# Minibinder edits against the Shewanella Rho-binding antiterminator

A phenylalanine on a β-strand, with a lysine and a glutamate nearby, marked one side of the binding site on the Rho-binding antiterminator from Shewanella. The other side was helical and mixed acidic side chains with hydrophobic ones. An 85-residue minibinder lay across both, mainly using its helices 1 and 4.

Target sequence: MKQSEEQNILACEYHDYIEIICLYRYNVTITLTDNRLIQGQFHTTGFTTHQQHKYEVIKGFDDNQHPIEVKLTEIVKIDVNNQNAQFSSVRFDL

Starting binder: MKSIKEKLKEREIKKILDFVDELIKEGKLSSDSEFAKKIRSKVKGKLKPEDIEILKQMIKILKKENEDMKELANLLKRLIYLYEQ

A model of the two together, with the target as the first chain:
């Protein structure tokens, strides 16, 4: 799929889902590009710098209360475990 | 009581201002530039249609710069998206 105006709009919509997760502090399961699963609650997004390049991350804690950060570009899917959430699942690409 | 959309706008505005502040601290953007001044003034208030057009023109310029300016352009696009919904 080529870069286009429609693809940029979809990217914005996906970021809204991430911000909603943080706003409501949902318990979620994140599926990564390498198929790892991360379960926890995330409260904010921000940027982290690695080798002078900024990466947007979601920040929170896993189920054992250990702090975690996940690069947004590594997320394939987010499943919301809460009842009556604004959404149950969102997939970022195929 | 604020709507979900208004809360999302506030979060995006804060992220934009923090990003601009970081660029200035890193010497990648001058605090006196018309670019920085316009971004700060336009995003802090309620965006009118003419403000959105100004930001869209700035986005076109930013997308042709470096990777950090492209990211700033992306953040501005997300704010415009929230207003145009």
């Amino acid at each position: 799929m080529k870069q286009s105006e429609e693809q940029n709009i979809l990217a914005c919509e996906y970021h809204d889902y991430i911000e909603i997760i943080c706003l409501y502090r949902y318990n979620v399961t994140i599926t990564l590009t390498d198929n790892r699963l991360i379960q926890g609650q995330f409260h904010t997004t921000g940027f982290t710098t690695h080798q002078q390049h900024k990466y947007e991350v979601i920040k929170g804690f896993d189920d054992n209360q250990h702090p975690i950060e996940v690069k947004l570009t590594e997320i394939v899917k987010i499943d919301v475990n809460n009842q009556n959430a604004q959404f149950s699942s969102v997939r970022f690409d195929l | 009581m604020k709507s979900i959309k208004e809360k999302l706008k506030e979060r995006e505005i804060k992220k934009i201002l923090d990003f601009v502040d970081e660029l200035i601290k890193e010497g990648k953007l001058s605090s006196d530039s018309e670019f920085a001044k316009k971004i700060r003034s336009k995003v802090k208030g309620k965006l009118k249609p003419e403000d959105i057009e100004i930001l869209k023109q700035m986005i076109k310029i930013l997308k042709k710069e470096n990777e950090d300016m492209k990211e700033l352009a992306n953040l501005l696009k997300r704010l415009i998206y929230l207003y145009e919904q």

All structures and binding effects here were predicted by a model, and none was measured in an experiment. A script chose the edits, all in the binder, and each mutant was compared with its parent, the best design up to that point.

## R78K

Binder R78, in helix 4, lay against target H15, hydrogen-bonded to it and formed a salt bridge with target E56. Relative to the parent, R78K seemed in the model to strongly disfavor complex formation. The mutant could not be placed reliably on the target. Lysine kept the charge, so the loss probably reflected arginine's longer reach and its flat guanidinium group, which can donate hydrogen bonds in several directions.

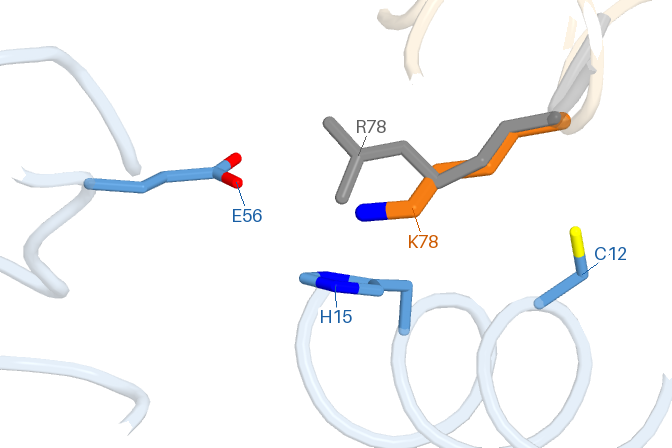
R78K laid onto the parent's pose near target C12, H15 and E56, with the old side chain gray, the new one orange and target residues blue. Here and below, any dashes link polar atoms that lie close in one sampled model; the discussion ignores those that don't recur across predictions.

## L8V

Binder L8, in helix 1, rested against D16, E19 and I20 on the target's helix. Carrying L8V, the binder was predicted to attach far less firmly. No dependable binding mode emerged. Valine is shorter and β-branched, so it may have fallen short of the target surface while also suiting the binder's helix less well.

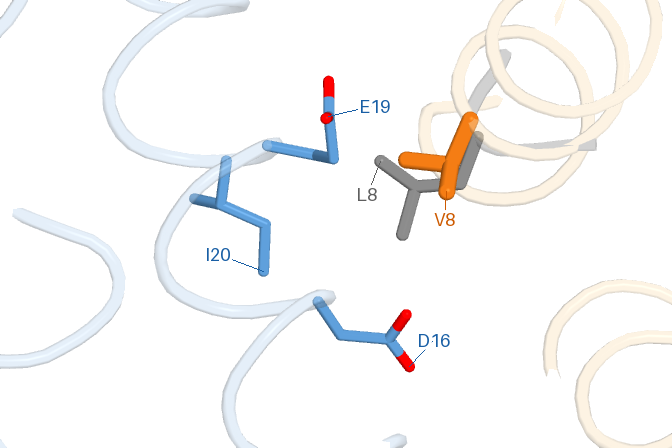
L8V laid onto the parent's pose, with target D16, E19 and I20.

## L8Y

The next edit put an aromatic ring in place of the same leucine, facing target D16, E19 and I20. Predicted binding after L8Y was much weaker, and the position of the binder was again uncertain. With both a smaller and a larger residue faring badly, this spot appeared to need something close to leucine's size and shape.

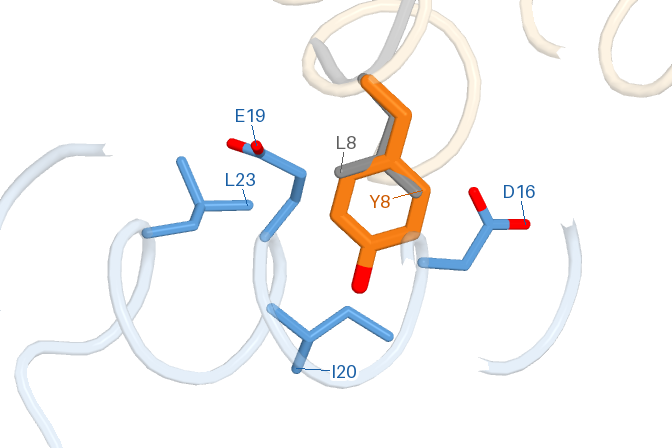
L8Y laid onto the parent's pose, with target D16, E19, I20 and L23.

## M1S

Binder M1, in the loop at the N-terminus, had no lasting contact with the target. Predicted affinity after M1S improved, and the mutant became the parent. Serine also stayed clear of the target, so contacts did not explain the gain. A small polar residue may simply have suited the start of the helix better.

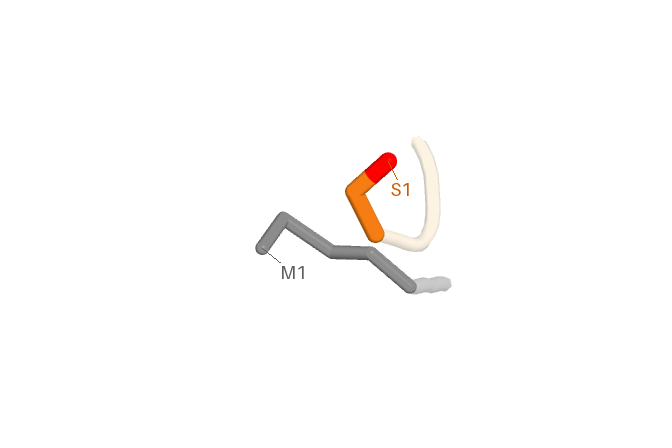
M1S, with no target residue close enough to draw.

## K7L and F19L

In binder helix 1, K7 touched target L23, and F19 lay against target F47 and K54. Relative to the parent, K7L with F19L seemed to leave modelled complex formation about unaffected, and the pair was not kept.

Both leucines retained the old partners, suggesting that nonpolar carbon could do much of the work at these positions. Nearby, binder K15 shifted from target F47 toward T45, and binder E12 came close to the like charge of target E19. Binder I4 and L8 lost touch with target Q86 and I20, respectively.

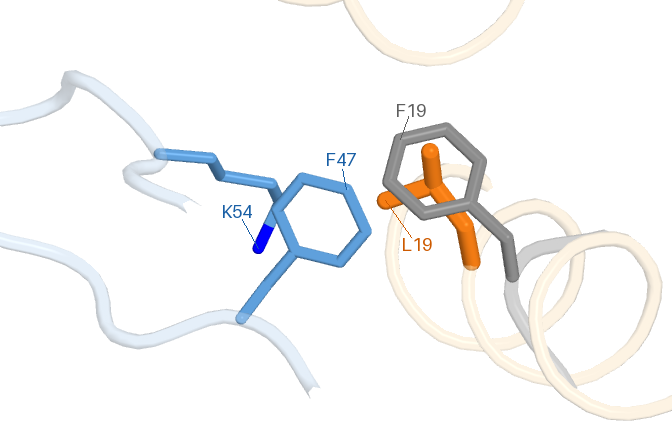
F19L, with target F47 and K54.

## D68Q and N74S

In binder helix 4, D68 sat against target K54, while N74 only grazed target N8. Carrying D68Q and N74S, the binder was expected to attach much less firmly. The model found no convincing arrangement of the complex. Removing a negative charge beside the target's lysine was a plausible cause, but neither edit was tried alone.

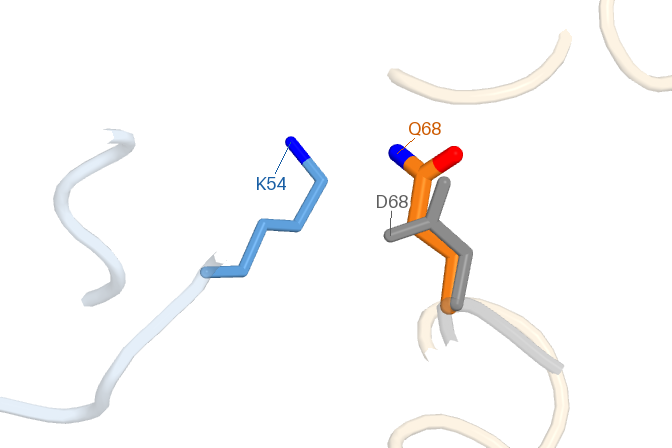
D68Q laid onto the parent's pose, with target K54.

## D32N and E71L

Binder D32 was in a loop with no stable target contact. Binder E71, in helix 4, touched target F47 but also held its carboxylate near that of target E56. Computed binding after D32N and E71L was stronger, and both edits passed into the new parent.

Binder L71 nestled against target F47 and K54, while N32 stayed out of the interface and L8 lost contact with target I20. Leucine plausibly relieved the charge repulsion and gave the aromatic ring a better neighbor, although its effect could not be separated from that of D32N.

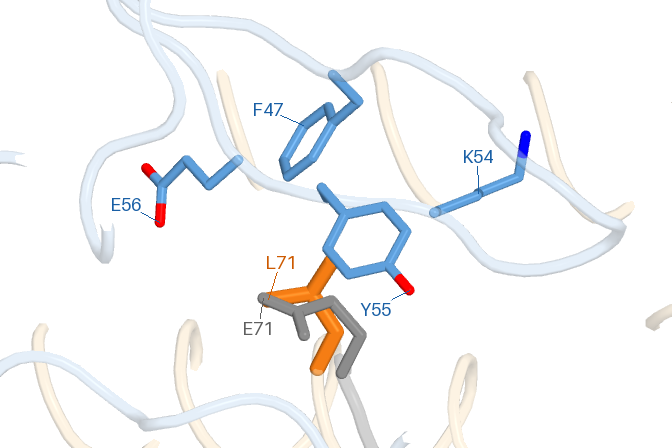
E71L, with target F47, K54, Y55 and E56.

## R78L

In this parent, binder R78 lay along target C12 and H15, with its hydrogen bond to H15 and salt bridge to E56 intact. Predicted affinity after R78L was sharply reduced. The mutant had no well-defined placement. Leucine could make neither polar interaction, and hydrophobic surface was apparently no substitute for them.

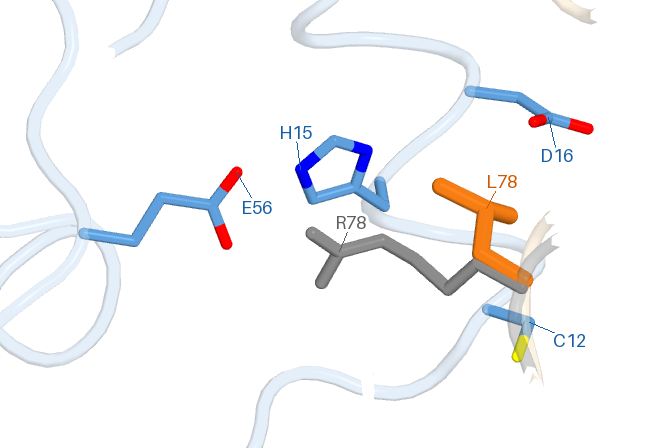
R78L laid onto the parent's pose, with target C12, H15, D16 and E56.

## L8F and R78M

Binder L8 now leaned on target E19, and binder R78 engaged target C12, H15 and E56. Relative to the parent, L8F with R78M seemed to heavily disfavor the modelled complex. The predicted geometry was too uncertain to read contacts from. Either edit could have been responsible, since phenylalanine resembled the tyrosine already tried at position 8 and methionine lacked arginine's charged tip.

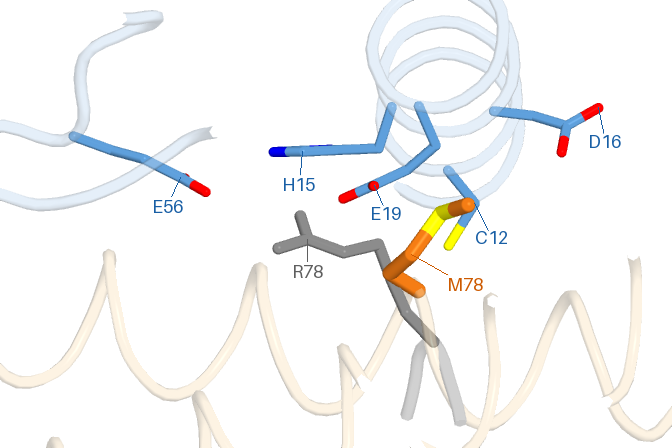
R78M, with target C12, H15, D16, E19 and E56.

## K77H

Binder K77, in helix 4, just brushed target C12. Carrying K77H, the binder was predicted to attach about as firmly as before, so the parent stayed. Histidine made the same glancing contact, as might be expected at the rim of an interface.

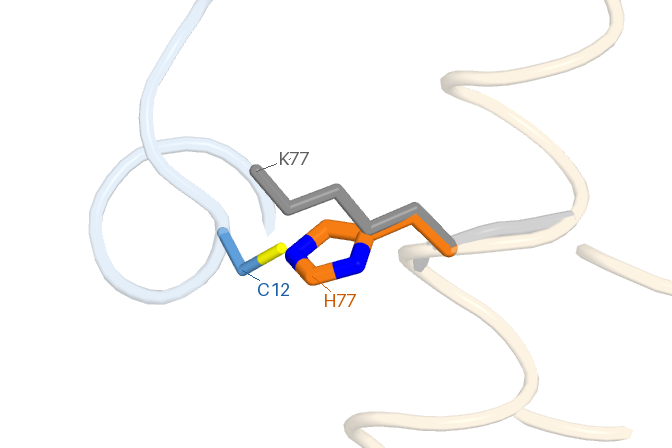
K77H, with target C12.

## E22D

Binder E22, in helix 1, formed a salt bridge with target K54. Modelled binding after E22D was about the same, and the edit was set aside. The shorter aspartate hardly reached the lysine. That salt bridge was probably dispensable, perhaps because binder E26 also paired with target K54.

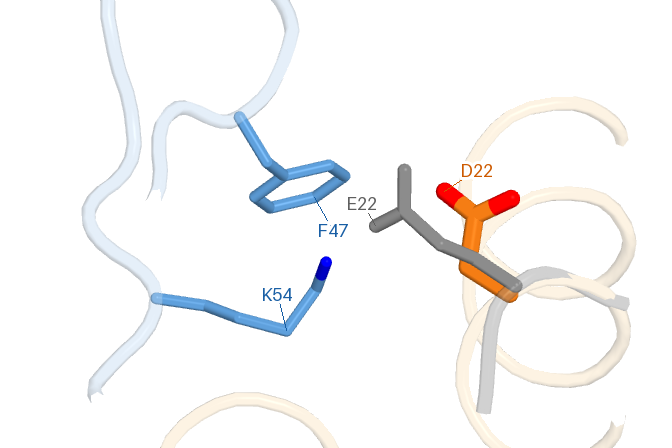
E22D, with target F47 and K54.

## S31K and E65Q

Neither binder S31, in a loop, nor E65, in helix 3, had a persistent target contact. Predicted affinity after S31K and E65Q improved, making this mutant the parent.

The new residues also stayed off the target. Elsewhere, binder R11 gained a hydrogen bond to the backbone of target H43. Binder K15 lost its contact with target F47 and its salt bridge with E56, and binder D68 lost a hydrogen bond to the backbone of target K54. Both edits made the binder's net charge more positive, which may have suited the acidic parts of the site, but the contacts offered no clear explanation.

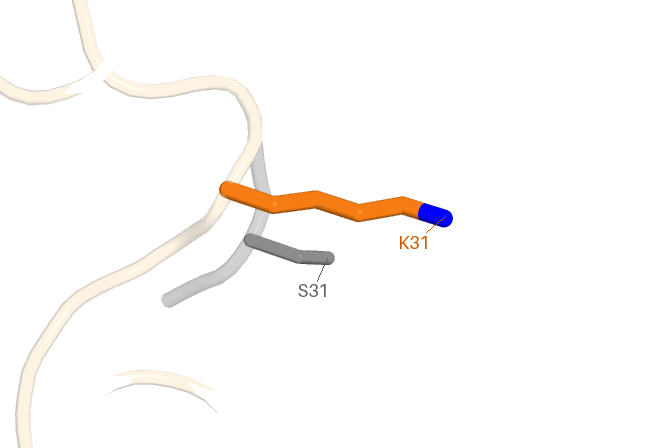
S31K, with no target residue close enough to draw.

## K77H, repeated

Binder K77 still only skimmed target C12 when histidine was tried there again. Relative to the parent, K77H seemed to leave predicted complex formation essentially unaffected and was not kept. This time the ring settled against target N8 and C12, suggesting that extra contact at this edge was worth little.

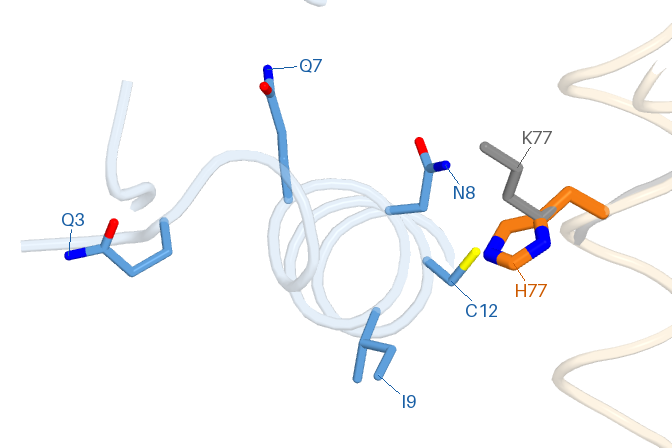
K77H, with target Q3, Q7, N8, I9 and C12.

## L71F and R78E

Binder L71 touched target F47 and K54, and binder R78 spanned target C12, H15 and E56. Carrying L71F and R78E, the binder was predicted to attach far less firmly. No trustworthy model of the complex resulted. Glutamate would have replaced the attraction to target E56 with repulsion. Because the other edits at position 78 had also fared badly, this mutant said little about phenylalanine at 71.

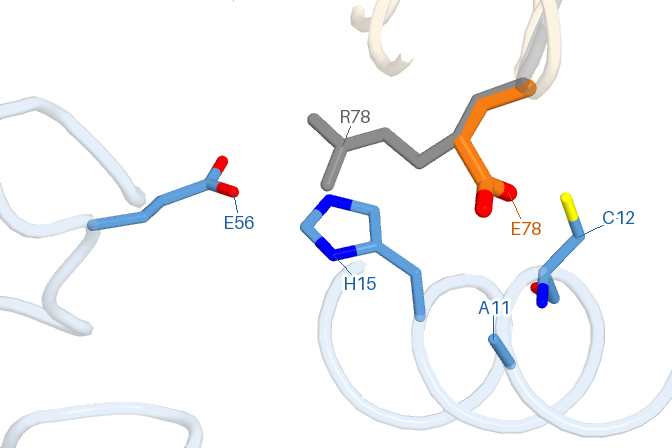
R78E laid onto the parent's pose, with target A11, C12, H15 and E56.

## E22F and L82I

By this stage binder E22 made only faint contact with target K54, as did L82, in helix 4, with target D16. Predicted binding after E22F and L82I was weaker.

Binder F22 pressed against target K54, and I82 remained marginal. The lysine lost its salt bridge with binder E26 and its packing with F19 and D68, though it gained a salt bridge with D68. The new ring may have displaced better partners, but a cost from β-branched isoleucine in the helix was also possible.

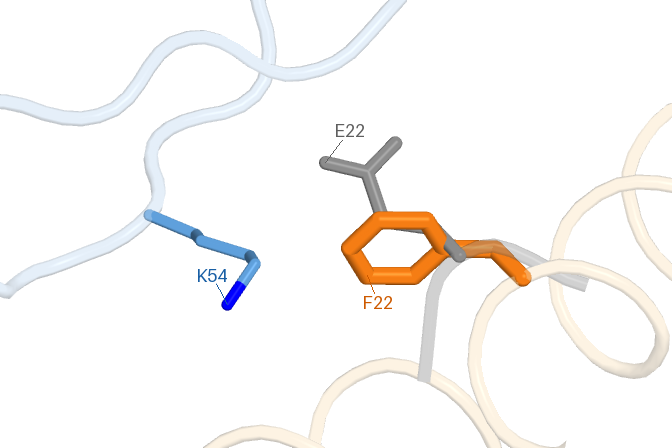
E22F, with target K54.

## R78Y

Tyrosine was next tried in place of binder R78, the partner of target C12, H15 and E56. Computed affinity after R78Y was greatly reduced.

Binder Y78 spread over target C12, H15, D16 and E19 and hydrogen-bonded to D16, but arginine's bonds to H15 and E56 were gone. Binder K15 regained target F47 and E56, and K28 reached the backbone of target Q52. Meanwhile, binder R11 slipped off target C22 and L23, and I4 off Q86. As with the other replacements, arginine's particular polar geometry appeared to matter more than the area covered.

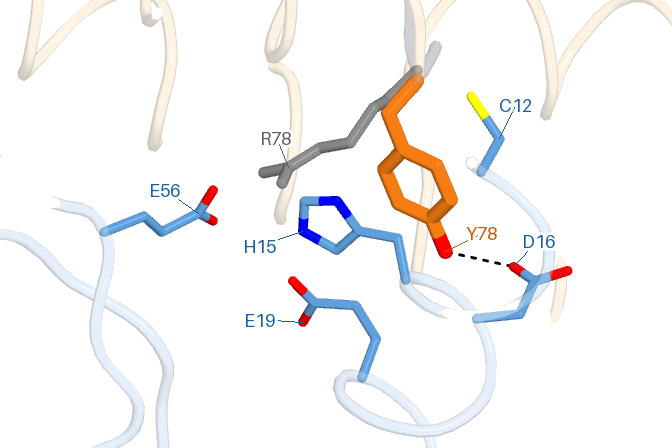
R78Y, with target C12, H15, D16, E19 and E56.

## K7I and K15I

Binder K7 touched target L23, while K15, also in helix 1, formed a salt bridge with target E19 and a hydrogen bond to T45. Relative to the parent, K7I with K15I seemed to disfavor complex formation in the model.

Binder I7 stayed on target L23, and I15 traded the polar interactions for contact with target F47. Binder I4 lost target Y24 and Q86, and R11 lost C22, although binder E67 and D68 gained contacts with target H53 and K54. Losing the polar bonds of K15 was a likely cause, but two β-branched residues may also have unsettled the helix.

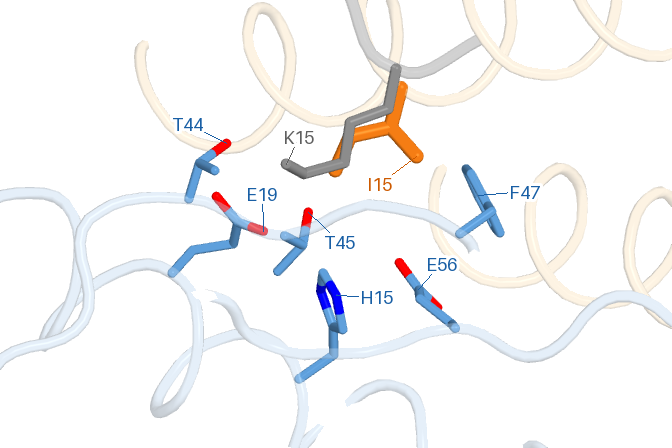
K15I, with target H15, E19, T44, T45, F47 and E56.

## K77W and L82F

Binder K77 and L82 lay at the fringe, lightly touching target C12 and D16, respectively. Carrying K77W and L82F, the binder was expected to attach less firmly.

Binder W77 reached target E5 and N8, while F82 still scarcely met D16. Binder K15 regained target F47 and E56, and D68 bonded to the backbone of target K54. As with R78Y, binder R11 lost target C22 and L23, and I4 lost Q86. The added bulk may have shifted helix 1, though neither edit could be singled out.

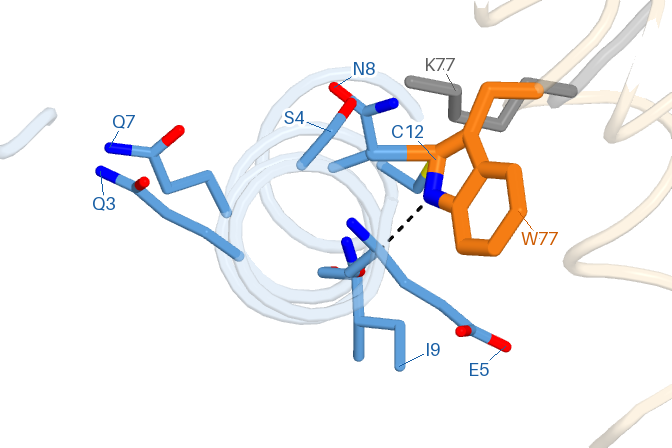
K77W, with target Q3, S4, E5, Q7, N8, I9 and C12.

## The final design

The best design was the mutant that introduced S31K and E65Q, which also carried M1S, D32N and E71L. It was predicted to bind far better than the starting binder, with a confidently modelled interface. Of its edited positions, only 71 was in steady contact with the target.

Final binder: SKSIKEKLKEREIKKILDFVDELIKEGKLSKNSEFAKKIRSKVKGKLKPEDIEILKQMIKILKKQNEDMKLLANLLKRLIYLYEQ

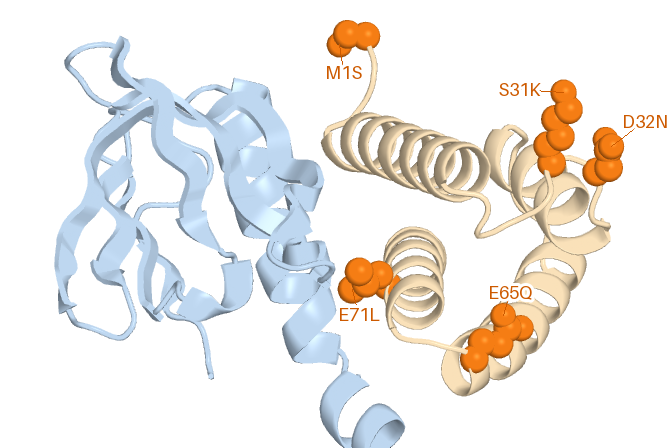
The whole final complex, with the target pale blue, the binder pale orange and side chains that differ from the start as orange spheres.

## What this target wanted from a binder

The predictions favored arginine at binder position 78, linking target H15 and E56, and leucine at position 8, against target D16, E19 and I20. Every mutant that replaced either fared far worse, even with lysine at 78 or valine at 8.

Around target F47, the models favored hydrophobic side chains, supplied by binder F19, L71 and L75. Leucine appeared acceptable at 19. Polar partners surrounded this patch, with binder R11 and K15 paired to target E19, and E26 and D68 beside target K54. The evidence for L19, L71, K15 and D68 came from paired edits and was therefore less certain. Binder I4 on target Y24 and Y81 on target I9, C12 and E13 completed the ends of the interface but were never varied.

The predictions argued against an acid facing target E56, against giving up the polar bonds of binder K15, and against large rings at the rim, where mutants with F22, W77 or F82 all did worse. Modest changes such as E22D and K77H made little difference. Positions outside the interface were worth exploring, since every mutant with better predicted binding included an edit there.